User: A phenylalanine on a loop of the target is surrounded by side chains from a designed nanobody. The target is a putative beta-lactamase-inhibitor-like PepSY-like domain-containing protein from Bacteroidales.

Target sequence: MKNTRKMMAFLIGITLLTISPAYADHDRAVTTEQMPRQAQEFIARYFPGEKIAYAKKESDFFEVIYEVMFTNGSKVEFRRNGAWKEVDCRYSSLPAGIVSMPIETKVQELYPGAAVIKIERDKQEVEVKLNNGMELTFDRSHNLIGIDD

Starting nanobody: QVQLVESGGGSVQAGGSLRLSCAASGQTSSIIRMGWFRQAPGKEREGVAALSLEDGSTYYADSVKGRFTVSLDNAKNTVYLQMNSLKPEDTALYYCAALAPDEDDPDEGWYKIYWGQGTQVTVSA

The predicted pose of the binder on its target:
């Protein structure tokens, strides 16, 4: 414990979060203001008016991820600098502007009228999940390289 | 752009201690974490200990907590692993690693991991 008096103030300020042993696992609750600026801006742009159910920071050896869960069931994961890693809107669909135009175009070409409900990316690939149950995998040049159900 | 050189490996009897060192050179100003991974024969490489250069937070595998200590000499860009109460199951090739932002794709927050060549630690019963 670094500071007992400041911990008491933080405990009062965090009473809306779960009291969790996550501190021993390097997961911890965070407020929106403790997230990277880029993540805050992403939330304000694409999820305006959505209420946050929880936000947390997950850390291990070389990985840092910020996770935000909204009360409507949508979830966003961000990398250390605040760039998104995963957007999951399984009970709705992704806000416009998150899926790149080439990928959106290909989705509509193959499955007219389908909506993307989840997207995730790493250095190699982008994967989207559609509300019709299909999963499409693209390389980072936006070429379709896989389809799965 | 970053080179890592480990030293300090060797053979010890169970219960003994070793101190590993890892000196970073090259474009070190972008490094945000340094740490140690290990790989025993026939096993996958696993994280052992790491230290954040951003806030000093440390991370340890459960199997080494209380026995190993990671530390940093920031002026020399050198990370250390003090290994105490060594056990035969600690026998492995130990790799230093450094994490830095990937400058080739700054918009998406990717990272690059630089690896050392490894230093052998052998703990006999």
């Amino acid at each position: 414990m670094k500071n007992t008096r400041k911990m008491m103030a933080f405990l009062i300020g965090i009473t809306l979060l779960t009291i969790s042993p996550a501190y021993a696992d390097h997961d911890r609750a965070v407020t929106t203001e403790q997230m990277p600026r880029q993540a805050q801006e992403f939330i304000a742009r694409y999820f305006p008016g959505e209420k946050i159910a929880y936000a947390k920071k997950e850390s291990d050896f070389f990985e840092v991820i910020y996770e935000v869960m909204f009360t409507n069931g949508s979830k966003v994961e961000f990398r250390r600098n605040g760039a998104w890693k995963e957007v999951d809107c399984r009970y709705s669909s992704l806000p416009a502007g998150i899926v790149s135009m080439p990928i959106e175009t290909k989705v509509q070409e193959l499955y007219p009228g389908a909506a993307v409900i989840k997207i995730e990316r790493d250095k190699q690939e982008v994967e989207v999940k559609l509300n019709n149950g299909m999963e499409l995998t693209f390389d980072r040049s936006h070429n379709l390289i896989g389809i799965d159900d | 752009q970053v080179q890592l050189v480990e030293s300090g490996g060797g053979s010890v009897q169970a219960g003994g201690s070793l101190r590993l060192s890892c000196a970073a050179s090259g474009q070190t100003s972008s490094i945000i974490r340094m740490g140690w991974f290990r790989q025993a024969p026939g096993k996958e490489r696993e994280g052992v200990a790491a230290l954040s250069l951003e806030d000093g937070s440390t991370y340890y595998a459960d199997s080494v907590k209380g026995r190993f200590t990671v530390s940093l000499d920031n002026a020399k860009n050198t990370v250390y692993l003090q290994m105490n109460s060594l056990k035969p199951e600690d026998t492995a090739l130990y790799y230093c690693a450094a994490l830095a932002p990937d400058e080739d794709d700054p918009d998406e927050g990717w990272y690059k991991i630089y690896w050392g060549q490894g230093t052998q630690v052998t703990v006999s019963a």

How do the two fit together?

Model: That residue is the target's Phe62, touched by the binder's Arg33, Phe37, Ala50, Ala97, Leu99 and Ile113. The site also includes the target's Phe61 and a basic stretch of Arg79, Arg80, Arg121, Lys123 and Arg140. Numbering is sequential along each chain, with no antibody scheme. Every structure and effect on binding here is computed, not measured.

User: The first trial is E108Y, in CDR3. What happens?

Model: The binder's Glu108 forms salt bridges with the target's Arg121 and Arg140. The variant is predicted to bind about as well as the start, which remains the incumbent, the best design so far. Tyrosine gives up the bridges but still lies against Arg121, so that charge pairing seems dispensable.

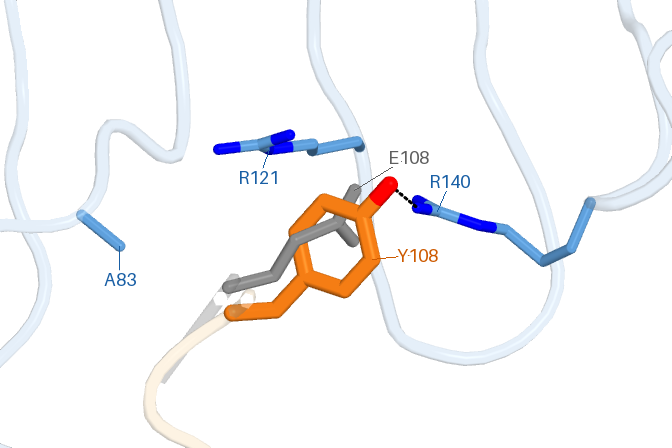
E108Y beside the target's Arg121 and Arg140, with the old side chain gray, the new one orange and target residues blue. Here and below, any dashes link polar atoms that lie close in one sampled model; a bond that most other predictions lack is treated as absent in the text.

User: What about A50I, in CDR2?

Model: The binder's Ala50 sits against the target's Phe61 and Phe62. With isoleucine, the design is predicted to bind worse and is dropped. No reliable pose emerges, but a branched side chain may be too large for the space beside the rings.

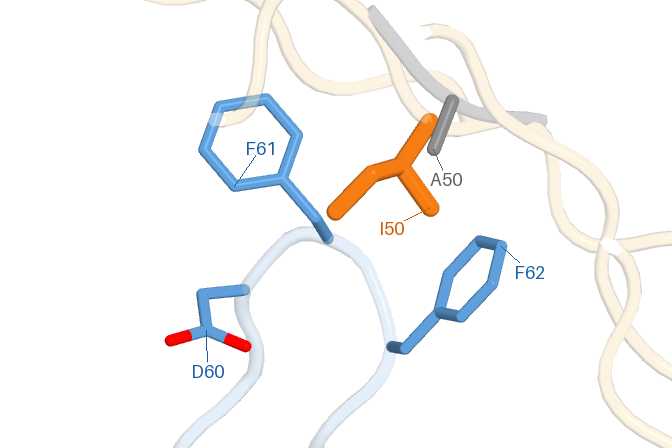
A50I laid onto the earlier pose, with the target's Asp60, Phe61 and Phe62.

User: And R33M, in CDR1?

Model: The binder's Arg33 hydrogen-bonds to the backbone of the target's Asp60 and Phe61, touches Phe62 and lies near the positive Arg80. The mutant is predicted to bind better and becomes the incumbent. Methionine rests against both phenylalanines, while the binder's Trp110 loses touch with the target's Arg121. Greasier packing and relief from charge repulsion probably outweigh the lost hydrogen bonds.

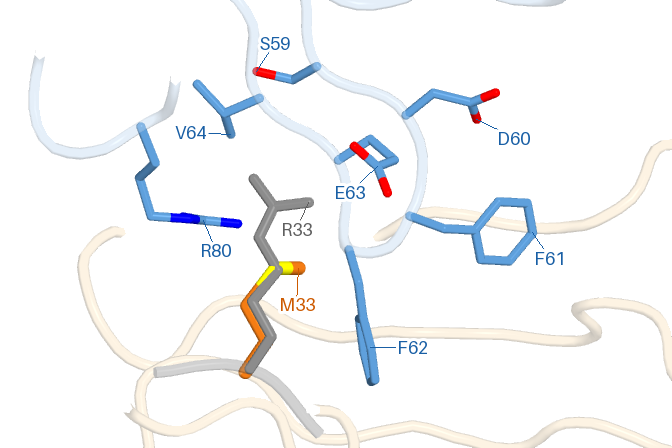
R33M with the target's Asp60, Phe61, Phe62 and Arg80.

User: How does L99K+Y111F fare?

Model: In CDR3, Leu99 contacts the target's Phe62, and Tyr111 leans on its Arg80. The pair is predicted to bind far worse and is discarded, with no dependable pose to inspect. Putting a lysine charge in the hydrophobic cluster is a plausible cause, though the two mutations cannot be separated.

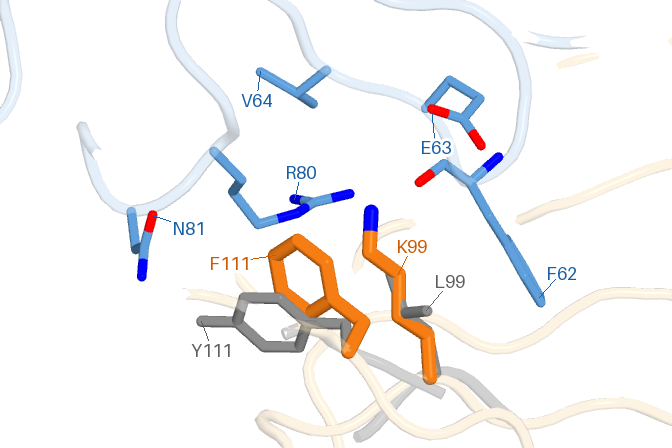
L99K+Y111F laid onto the earlier pose, near the target's Phe62 and Arg80.

User: What does Y59L do?

Model: Tyr59, in CDR2, covers the target's His26, Ser59 and Phe61. Predicted binding hardly moves, so tyrosine stays. Leucine still reaches His26 and Phe61, suggesting that hydrophobic bulk serves here without an aromatic ring.

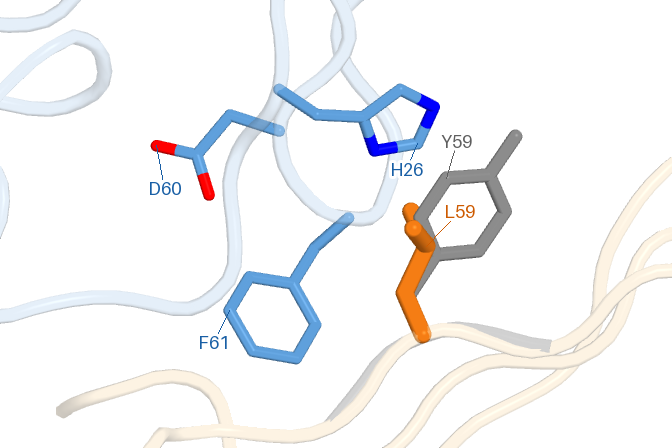
Y59L with the target's His26, Asp60 and Phe61, the old binder laid onto the new pose.

User: What about E108Q?

Model: In the incumbent, Glu108 has a salt bridge to the target's Arg140 and a hydrogen bond from its own backbone to Arg79. The prediction is essentially unchanged, and the incumbent stands. Glutamine only grazes the target's Asn81, another sign that this position contributes little.

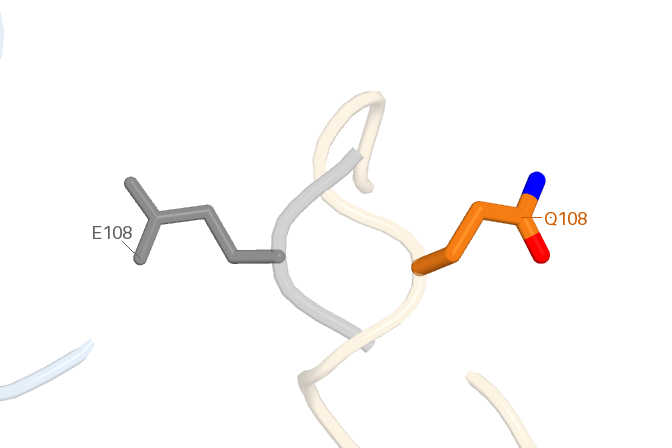
E108Q, the old binder laid onto the new pose, with no target residue close enough to draw.

User: And A98Y?

Model: Ala98, in CDR3, just brushes the target's Phe62. The variant is expected to bind about equally well and is not kept. The pose shifts, yet tyrosine makes no more than the same faint contact, so its bulk probably lies mostly outside the interface.

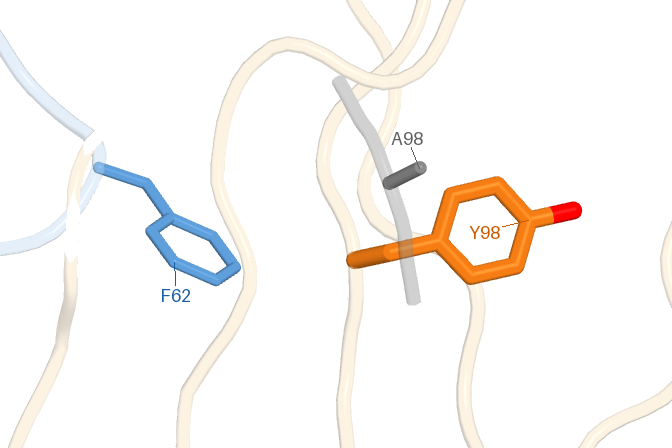
A98Y near the target's Phe62.

User: What comes of M33L+G35E?

Model: In CDR1, Met33 lies against the target's Phe61 and Phe62, and Gly35 is just within reach of Phe62. This combination is predicted to bind far worse and is set aside. It yields no trustworthy pose. Glutamate may force bulk and charge against the ring, but leucine's different shape could also contribute.

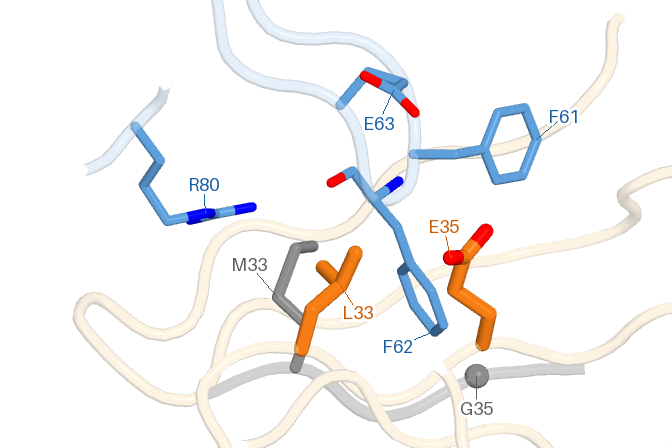
M33L+G35E laid onto the earlier pose, with the target's Phe61, Phe62 and Arg80.

User: How about D102E+G109Y, both in CDR3?

Model: Asp102 forms a salt bridge with the target's Lys123, while Gly109 skims its Arg79 and Asn81. The predictions show no real difference, and neither mutation is carried forward. In a shifted pose, glutamate keeps the bridge and tyrosine meets the target's Ala83, apparently for no net gain.

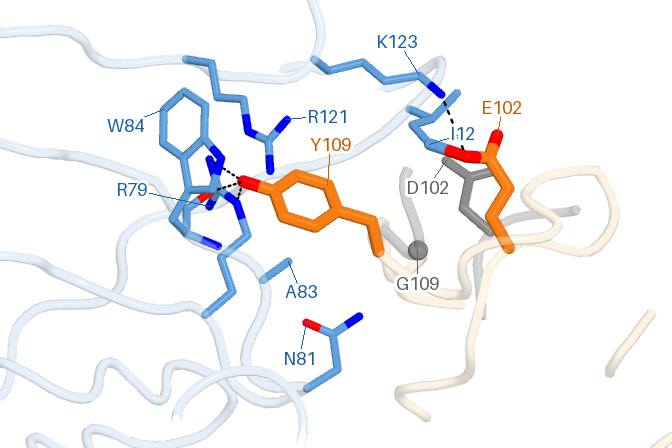
D102E+G109Y with the target's Arg79, Asn81, Ala83 and Lys123, the old binder laid onto the new pose.

User: What does D102L do?

Model: It removes the aspartate paired with the target's Lys123. Modelled binding stays level, so the incumbent holds. Leucine scarcely reaches the lysine, while the binder's Glu108 and the backbone of its Asp107 gain contact with the target's Arg121. Those may compensate, or the bridge may be worth little.

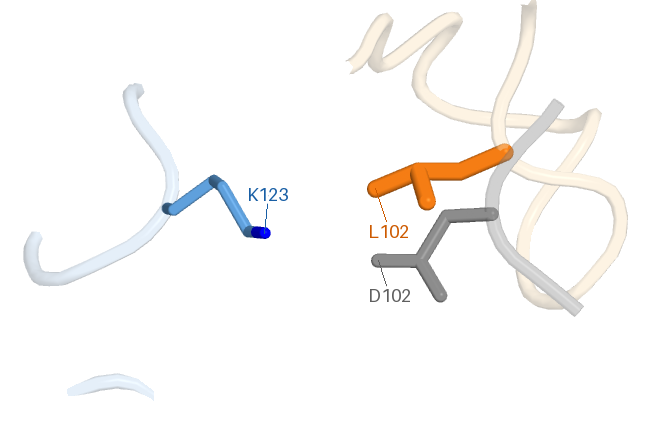
D102L beside the target's Lys123.

User: And M33Q+L99W?

Model: Both Met33 and Leu99 press on the target's Phe62, and Met33 also meets Phe61. The double mutant is predicted to bind worse and is not adopted. The pose moves, and both new residues hydrogen-bond to the backbone of Phe61, with tryptophan also lying against that residue. The binder's Asp55 pairs with the target's Lys57, and Glu108 touches Arg121, but the binder's Ala50, Ala97 and Ile113 all lose Phe62. The new contacts seem a poor trade for that enclosure, whichever mutation is responsible.

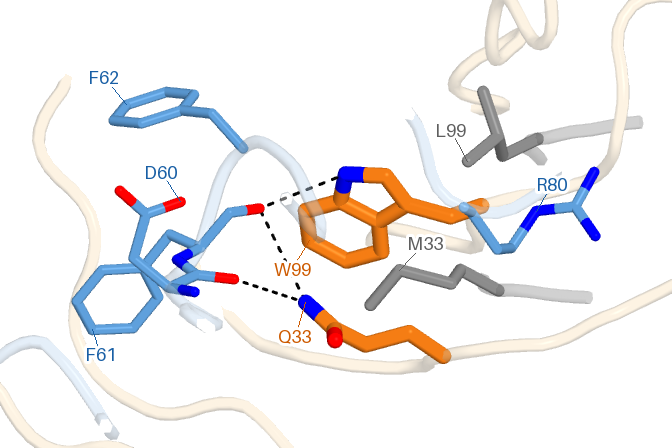
M33Q+L99W with the target's Phe61, Phe62 and Arg80.

User: What about D102N?

Model: This swaps the aspartate that bridges to the target's Lys123 for its neutral amide. Binding is predicted to be much the same, and aspartate stays. Asparagine has only a glancing contact with the lysine. As with leucine, the bridge appears expendable, perhaps because water competes for exposed charges.

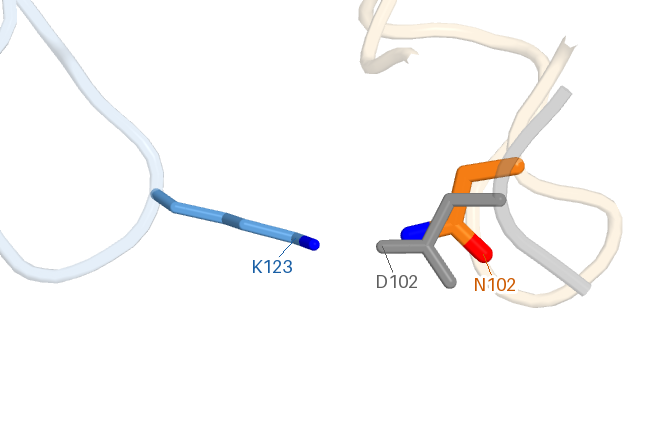
D102N beside the target's Lys123.

User: How does Y111E fare?

Model: The binder's Tyr111 rests against the target's Arg80. With glutamate there, the design is predicted to bind better and takes over as the incumbent. Glu111 forms a salt bridge with Arg80, and Glu108 gains contact with Arg121. An opposite charge seems to suit Arg80 better than a ring does.

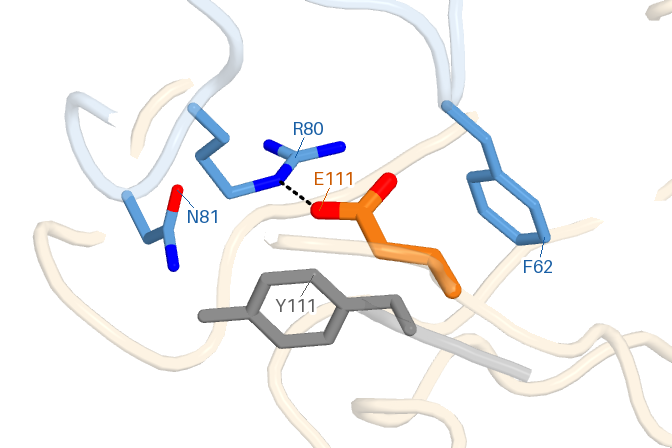
Y111E with the target's Phe62, Arg80 and Asn81.

User: What happens with I32L+W110Y?

Model: Ile32, in CDR1, touches the target's Arg80, and Trp110, in CDR3, lies against its Arg79, Asp122 and Lys123. Together the mutations are predicted to bind far better, and both enter the incumbent. Tyrosine keeps those contacts and adds hydrogen bonds to Arg140 and the backbone of Asp122. Leucine only grazes Arg80, which the binder's Met33 now reaches. The new hydrogen bonds are an attractive explanation, but neither mutation is tested alone.

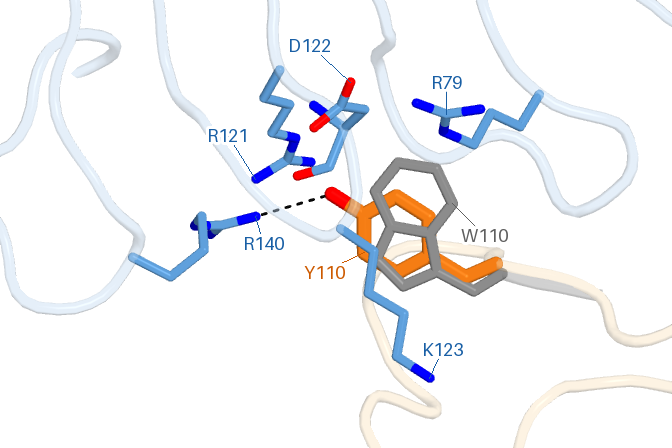
W110Y with the target's Arg79, Asp122, Lys123 and Arg140.

User: And L99N+Y110V?

Model: Leu99 contacts the target's Phe62, while Tyr110 supplies the packing and hydrogen bonds just described. The result is predicted to bind worse, so the incumbent stays. Asparagine still touches Phe62, but valine retains only Lys123. Elsewhere, the binder's Tyr59 loses Phe61, Leu32 settles against Arg80, and the Glu108 backbone bonds to Arg79. Losing tyrosine's reach and placing a polar group by Phe62 could each be costly.

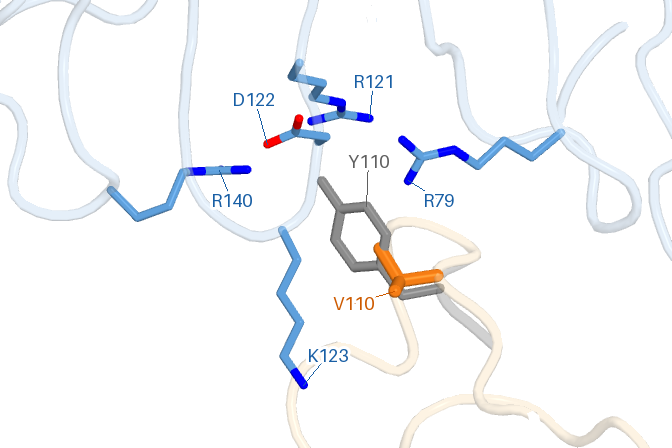
Y110V with the target's Arg79, Asp122, Lys123 and Arg140.

User: What does G35V do?

Model: The binder's Gly35 has only a faint contact with the target's Phe62. The valine variant is predicted to bind far worse and is dropped. Valine touches Phe61 and Phe62, and the binder's Glu54 gains a salt bridge to Arg80. However, Ala50 loses Phe62, Met33 loses Arg80 and Tyr59 loses the target's Ser59. Glycine probably leaves room that the ring needs, which would also fit the earlier result with glutamate.

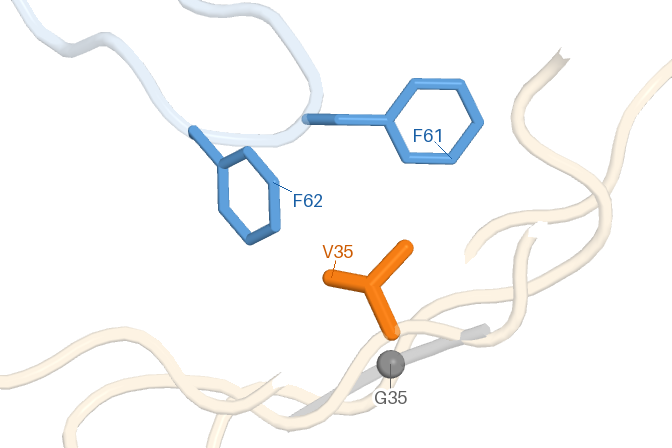
G35V with the target's Phe61 and Phe62.

User: And E54D, in CDR2?

Model: In the incumbent, Glu54 is at the very edge of contact with the target's Arg80. There is no appreciable change in predicted binding, and glutamate stays. The shorter aspartate has no consistent partner, so there was probably little to lose.

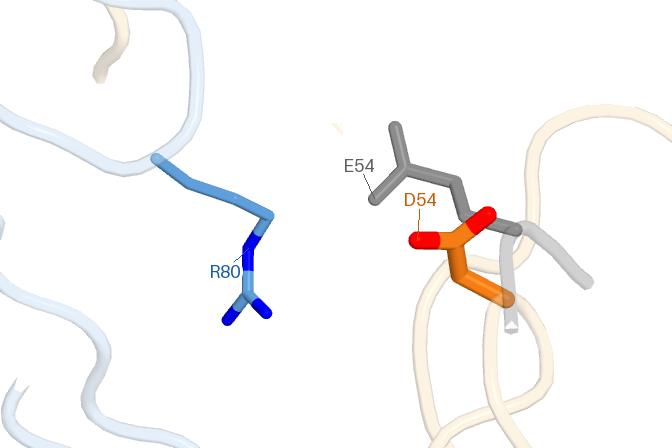
E54D near the target's Arg80.

User: Which design is best overall?

Model: The one carrying I32L+R33M+W110Y+Y111E. It is predicted to bind far better than the start, with a confidently modelled interface.

Its sequence: QVQLVESGGGSVQAGGSLRLSCAASGQTSSILMMGWFRQAPGKEREGVAALSLEDGSTYYADSVKGRFTVSLDNAKNTVYLQMNSLKPEDTALYYCAALAPDEDDPDEGYEKIYWGQGTQVTVSA

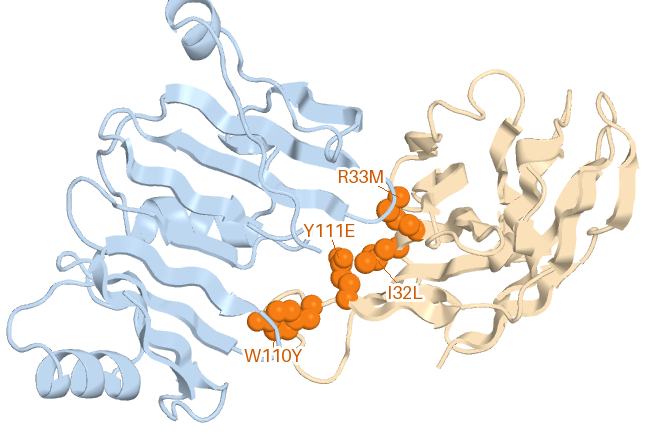
The final complex, with the target pale blue, the binder pale orange and the side chains that differ from the start as orange spheres.

User: What does this target want from a binder?

Model: The predictions favor a hydrophobic pocket around the target's Phe62, lined by the binder's Met33, Phe37, Ala50, Ala97, Leu99 and Ile113. Methionine is preferred to arginine at 33, and positions 35 and 50 do best kept small. Tyrosine or leucine at 59 can cover the neighboring Phe61.

On the target's basic side, they favor glutamate at binder position 111 to pair with Arg80. They also favor tyrosine at 110, hydrogen-bonded to Arg140 and the backbone of Asp122, though its gain comes together with Leu32. Salt bridges are not equally useful, since the binder's acids at 102 and 108 can be replaced with little predicted effect.

The predictions argue against crowding the pocket or trading the enclosure of Phe62 for contacts elsewhere. Charged or polar residues in its lining also look risky, though much of that evidence comes from paired mutations.